The target was invasion protein IagB from Salmonella typhimurium. Its site was a largely helical surface, with hydrophobic side chains bordered by charged ones.

Target sequence: DCWLQAEKMFNIESELLYAIAQQESAMKPGAIGHNRDGSTDLGLMQINSFHMKRLKKMGISEKQLLQDPCISVIVGASILSDMMKIYGYSWEAVGAYNAGTSPKRSDIRKRYAKKIWENYRKLKGMSAEEKNKRLSIAANK

Starting sequence of the 72-residue minibinder: MMTEAERERERLRVLFLMILMLQRLFKRAEETGDEELDRLLRAYSRRIWRAFKRGDYDRVREILRELERRVQ

The binder's first helix lay across target Met9, Phe10, Met58, Ile60, Ile71 and Ile74, while its second helix met the region around target Lys57 to Gly59. All structures and binding outcomes came from computational prediction, and none was measured. Each design was made by mutating the best binder so far, termed the incumbent.

The first design combined Glu8 to Lys, Asp38 to Glu, Leu41 to Val and Leu64 to Ala. Only Asp38 had a persistent contact, a salt bridge with target Lys57. Following these mutations, the complex was predicted to be about equally stable, and the incumbent was retained. Glu38 preserved the bridge, suggesting that either acid could serve, while binder Lys8 came near the like charge of target Lys141.

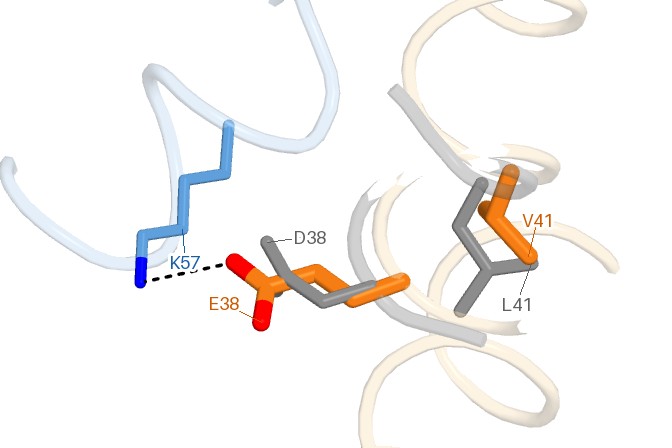
Asp38 to Glu and Leu41 to Val beside target Lys57, with old side chains gray, new ones orange and target residues blue. Throughout, dashed lines are the polar contacts of just the one model drawn; the text follows the consensus of the predictions, so the two can differ.

The second design carried Leu12 to Phe, Leu22 to Ile, Ser45 to Ala and Trp49 to Asn. Leu12 had touched target Asp1 and Cys70, and Leu22 target Met58, whose backbone was hydrogen-bonded to binder Ser45 and Trp49. In the model, the set appeared to impair binding severely. The binder could not be placed reliably, leaving the cause unresolved.

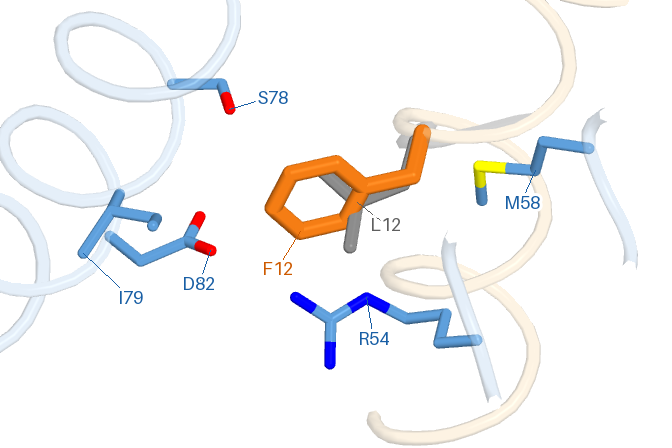
Leu12 to Phe, binders superposed, with target Arg54, Met58, Ser78, Ile79 and Asp82.

Arg13 to Tyr, Arg42 to Asp and Ser45 to Phe were assessed together. Arg13 had grazed target Gln5, Arg42 had rested against target Lys57, and Ser45 had bonded to the target backbone. The predicted verdict was a large loss. No dependable binding mode emerged. An acid should suit a neighboring lysine, so crowding by Phe45 was a plausible but untested cause.

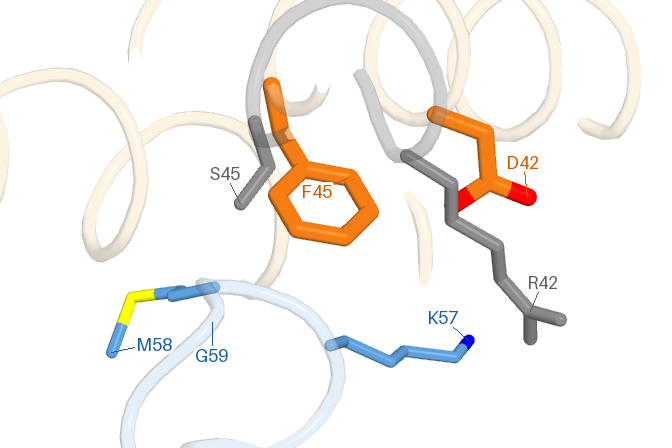
Ser45 to Phe and Arg42 to Asp, with target Lys57, Met58 and Gly59.

Phe16 to Tyr added a hydroxyl to a ring nestled among target Cys2, Gln5, Ala6, Met9, Phe10 and Ile74. After this mutation, the computed complex was far less stable. Tyr16 retained only target Met9, and binder Ile19, Leu20 and Leu22 each lost a packing partner. The mostly nonpolar pocket probably could not accommodate the hydroxyl without displacing the helix.

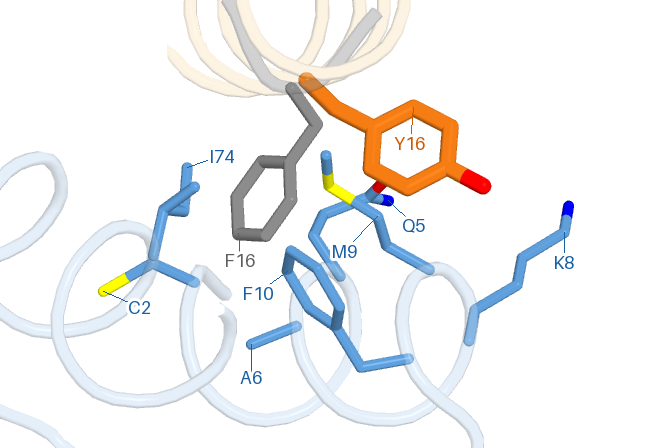
Phe16 to Tyr among target Cys2, Gln5, Ala6, Met9, Phe10 and Ile74.

The next design joined Leu17 to Ile, Gln23 to Met, Lys27 to Tyr and Trp49 to Pro. On the target, the original residues had respectively engaged Met9; Arg54, Met58 and Ser78; Asp82; and Met58, Gly59 and Ile71. Modeled together, the mutations appeared to weaken binding greatly. Placement was uncertain, although lost polar bonds and a proline within the second helix could both have contributed.

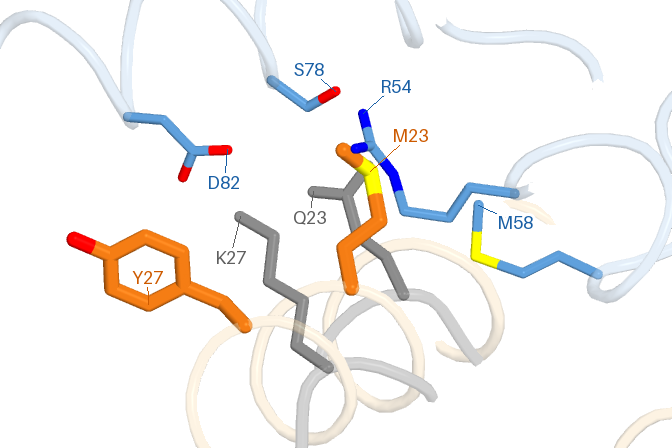
Gln23 to Met and Lys27 to Tyr, with target Arg54, Met58, Ser78 and Asp82.

Leu12 to Gln, Ser45 to Leu and Trp49 to Thr altered the contact with target Asp1 and Cys70 and both residues bonded to the backbone of target Met58. The computed result was a large loss. The binder had no well-defined position, possibly in part because threonine could not match the reach of tryptophan.

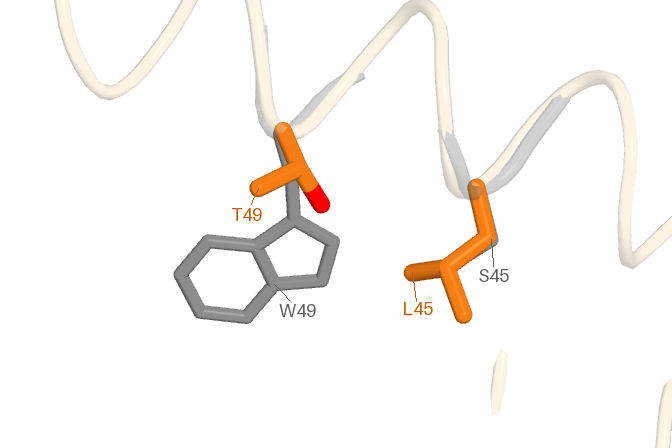
Trp49 to Thr and Ser45 to Leu, with the binders superposed.

Leu22 to Phe, Arg42 to Tyr, Ser45 to Trp and Trp49 to His changed four residues gathered around target Lys57 and Met58. With these mutations, the complex was expected to be much less stable. Its contacts could not be assigned with confidence, but several new rings may have overcrowded this region.

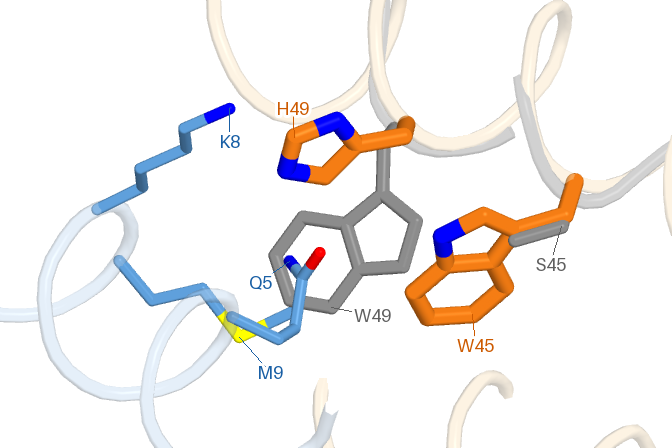
Trp49 to His and Ser45 to Trp, binders superposed, with target Gln5, Lys8 and Met9.

Another design combined Leu12 to Phe, Phe16 to Ser, Leu22 to Met and Trp49 to Asn. The first two positions had covered the target's N-terminal segment, and the others had contacted target Met58. Modeling indicated sharply impaired binding. No trustworthy arrangement was found, perhaps because packing was disturbed on both sides of the site.

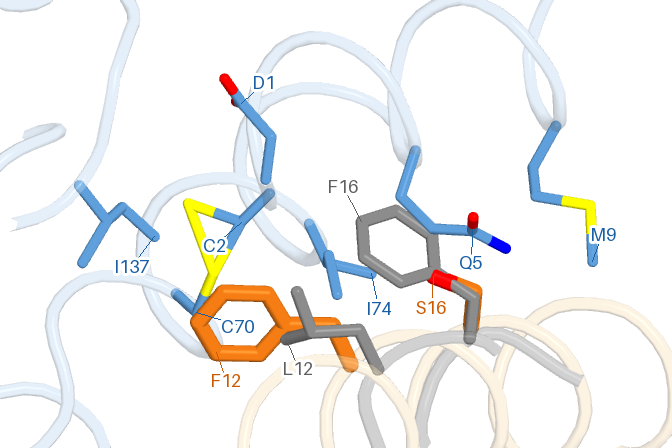
Leu12 to Phe and Phe16 to Ser, with target Asp1, Cys2, Gln5, Met9, Cys70 and Ile74.

Arg42 to Met was assessed alone, removing a positive charge that lay against target Lys57. The predicted verdict was neutral, and the mutation was not kept. Met42 only brushed that lysine, and binder Trp49 lost contact with target Ile71. Reduced repulsion may have been offset by poorer packing.

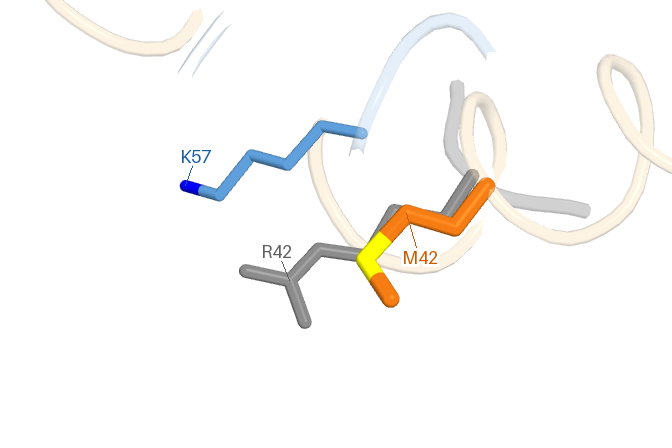
Arg42 to Met beside target Lys57.

Phe16 to Arg, Gln23 to Met and Arg42 to Lys replaced the pocket ring, the amide bonded to target Arg54 and Ser78, and the neighbor of target Lys57. Following these changes, predicted stability fell steeply. Arg16 touched only target Met9, Met23 kept target Met58 but made no hydrogen bonds, and Lys42 stayed against target Lys57. A charge at the nonpolar pocket and the missing bonds were both likely costs.

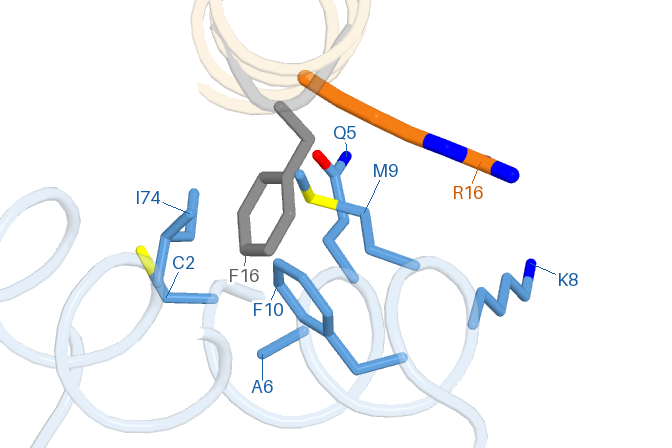
Phe16 to Arg, with target Cys2, Gln5, Ala6, Met9, Phe10 and Ile74.

Leu15 to Met changed a side chain resting on target Ile71 and Ile74. As modeled, it left binding essentially unaffected, and the incumbent stood. Met15 reached both isoleucines, suggesting that a similarly sized hydrophobic residue sufficed, although binder Arg11 lost its salt bridge to target Asp68 and binder Trp49 left target Ile71.

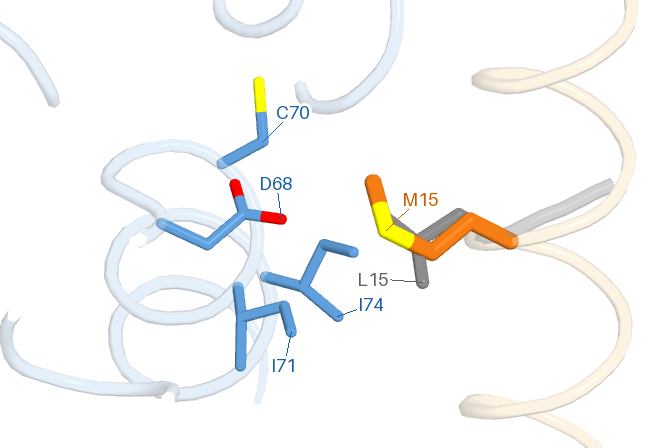
Leu15 to Met, with target Asp68, Cys70, Ile71 and Ile74.

Arg13 to Val, Ile19 to Met, Leu22 to Trp and Arg42 to Tyr were evaluated next. Ile19 had lain against target Ile60 and Ile74, and the others by target Gln5, Met58 and Lys57, respectively. The prediction was a large loss. The docking geometry was unreliable, so a poor fit of Met19 or the bulky Trp22 remained conjecture.

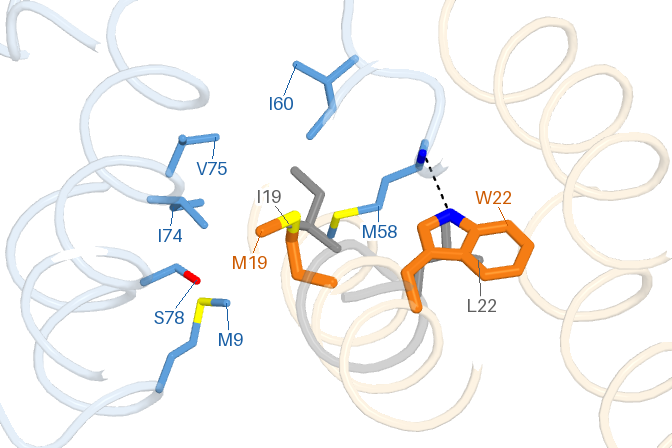
Ile19 to Met and Leu22 to Trp, with target Met9, Met58, Ile60, Ile74, Val75 and Ser78.

Phe16 to Trp enlarged the ring seated by target Met9, Phe10 and Ile74. After the substitution, the modeled complex was far less stable. Trp16 kept most of the pocket contacts, exchanging target Phe10 for Cys70, but binder Leu12, Leu15 and Leu22 lost target Asp1, Ile74 and Met58, respectively. The larger ring probably propped its neighbors away from the surface.

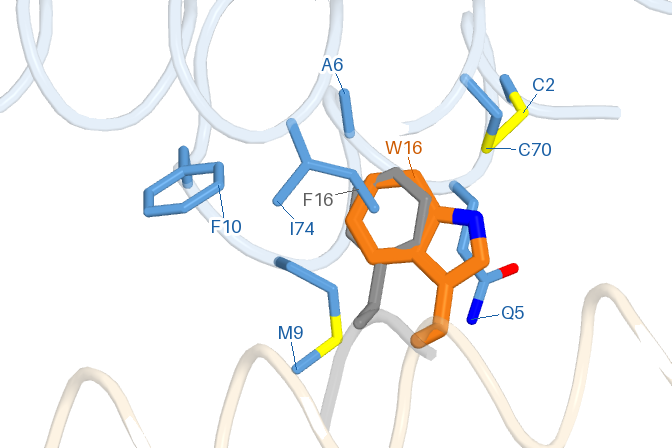
Phe16 to Trp among target Cys2, Gln5, Ala6, Met9, Phe10, Cys70 and Ile74.

Leu12 to Pro, Arg24 to Glu and Ser45 to Ala came together. Leu12 had touched target Asp1 and Cys70, Arg24 had lacked a lasting partner, and Ser45 had bonded to the backbone of target Met58. In the model, the combination appeared to enhance binding greatly, and it became the incumbent. Pro12 skimmed the target's N-terminal segment, Glu24 remained unengaged, and Ala45 packed against target Met58. Binder Leu15 gained target Cys70, and binder Trp49 gained target Ile60. Smaller side chains may have let the helices settle closer, though no mutation was isolated.

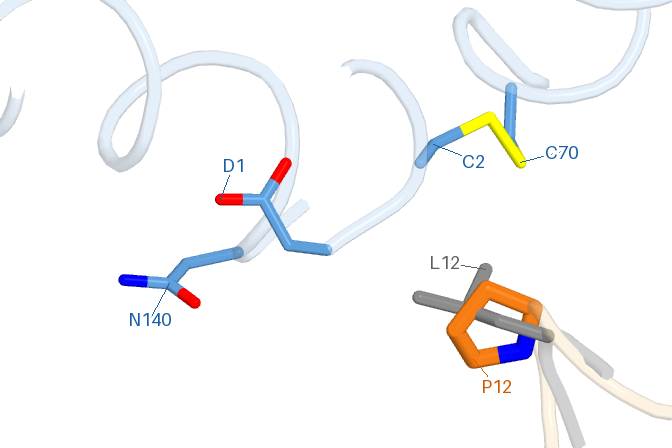
Leu12 to Pro, with target Asp1, Cys2, Cys70 and Asn140.

On this background, Arg13 to Asn shortened a residue in glancing contact with target Gln5. The computed verdict was a slight loss. Asn13 made the same faint contact, and binder Lys27 formed a salt bridge with target Asp82, so the contacts did not explain the decline.

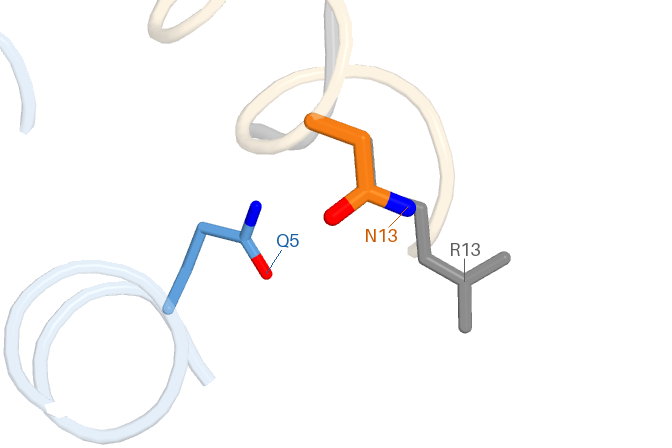
Arg13 to Asn beside target Gln5.

Phe16 to Ala, Ile19 to Val, Gln23 to Asn and Phe26 to Ala shortened four first-helix residues. Their respective target partners had included Met9 and Phe10; Ile60 and Ile74; Arg54 and Ser78; and Lys57 and Met58. Following these mutations, the complex was predicted to be much less stable. The binder sat differently, with Ala16 on target Ile60, Val19 and Asn23 on target Met58, and Ala26 without a regular partner. Too much packing surface had probably been removed at once.

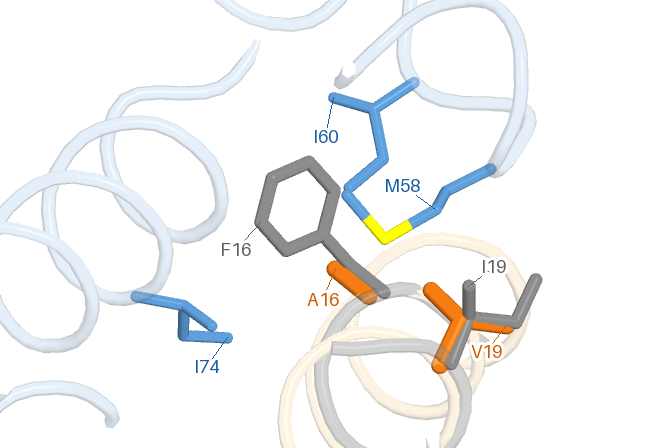
Phe16 to Ala and Ile19 to Val, binders superposed, with target Met58, Ile60 and Ile74.

A further design comprised Arg13 to Lys, Phe16 to Ala, Leu20 to Tyr and Gln23 to Asn. Arg13 had grazed target Gln5, Phe16 and Leu20 had shared target Met9 and Phe10, and Gln23 had bonded to target Arg54 and Ser78. Modeling indicated enhanced binding, and all four were carried forward. Lys13 packed against target Gln5, Ala16 against target Gln5, Met9 and Ile74, and Tyr20 against target Met9 and Phe10. Asn23 kept the bond to target Arg54. Because Ala16 and Asn23 also occurred in the preceding design, that loss probably reflected trimming positions 19 and 26, or the absence of compensation from Lys13 and Tyr20.

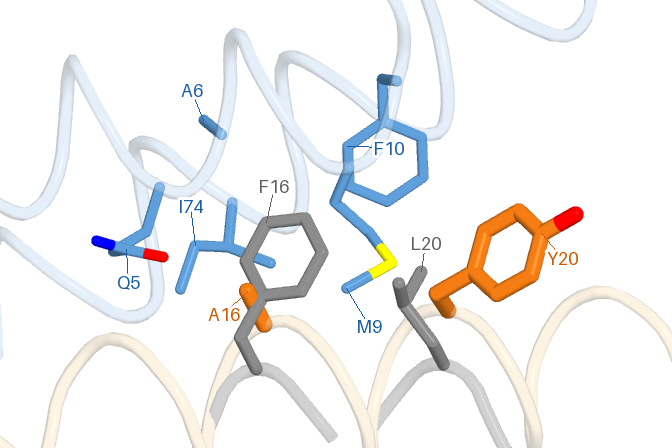
Phe16 to Ala and Leu20 to Tyr, with target Gln5, Ala6, Met9, Phe10 and Ile74.

Lys27 to Ile removed a charge that paired with target Asp82 but also lay near target Lys85. The predicted verdict was a slight gain, and this design became the incumbent. Ile27 made only light contact with target Arg54 and Asp82, while binder Asn23 gained a hydrogen bond to that aspartate and binder Phe26 packed against that arginine. These contacts and reduced repulsion may have just outweighed the lost salt bridge.

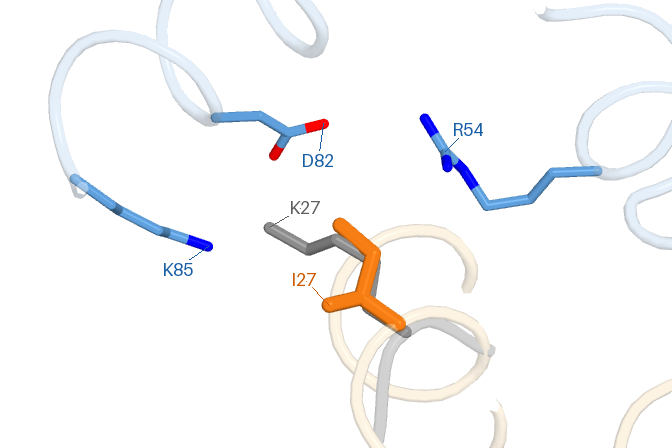
Lys27 to Ile, with target Arg54, Asp82 and Lys85.

Tyr20 to Val replaced the ring covering target Met9 and Phe10. With this mutation, the computed complex was less stable. Val20 still touched both, but binder Ala16 lost target Gln5 and binder Asn23 lost its bond to target Asp82. The smaller, beta-branched residue may have supported the helix less well in this position.

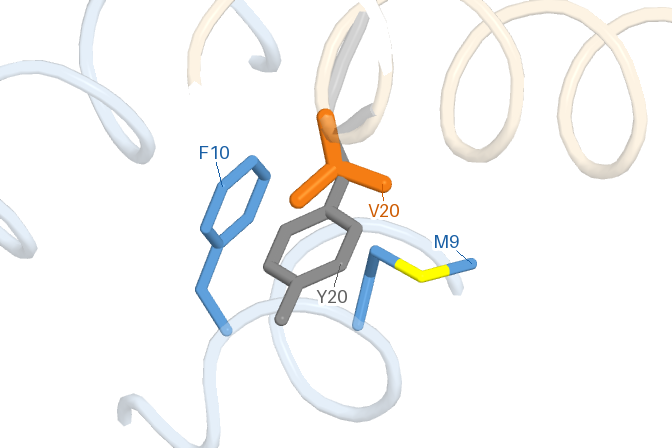
Tyr20 to Val, with target Met9 and Phe10.

The best design overall was the one produced by Lys27 to Ile. It differed from the start by Pro12, Lys13, Ala16, Tyr20, Asn23, Glu24, Ile27 and Ala45, and was predicted to bind far better, with a confidently modeled interface.

Final sequence: MMTEAERERERPKVLALMIYMLNELFIRAEETGDEELDRLLRAYARRIWRAFKRGDYDRVREILRELERRVQ

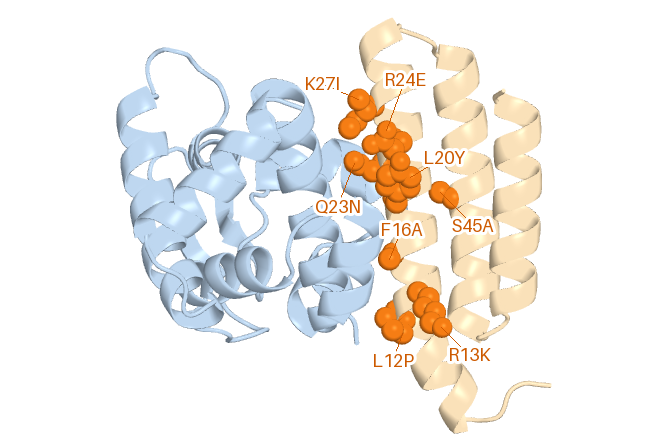
The final complex, with the target pale blue, the binder pale orange and side chains differing from the start as orange spheres.

Overall, the predictions favored a hydrophobic face on the binder's first helix: leucine or methionine at 15 against target Ile71 and Ile74, Ile19 against target Ile60 and Ile74, tyrosine in preference to valine at 20 over target Met9 and Phe10, and Leu22 and Phe26 around target Met58. On the second helix they favored keeping Trp49, which combined packing with a backbone hydrogen bond, although it was never replaced alone. Compact residues at binder positions 12, 16 and 45 were favored within particular combinations. Polar contacts completed the interface, linking binder Arg11 to target Asp68, Asn23 to target Arg54 and Asp82, Glu24 to target Lys85, and an acid at 38 to target Lys57. The predictions disfavored side chains larger than phenylalanine at 16, combinations that put bulk at 45 or replaced Trp49, and shortening positions 16, 19, 23 and 26 together.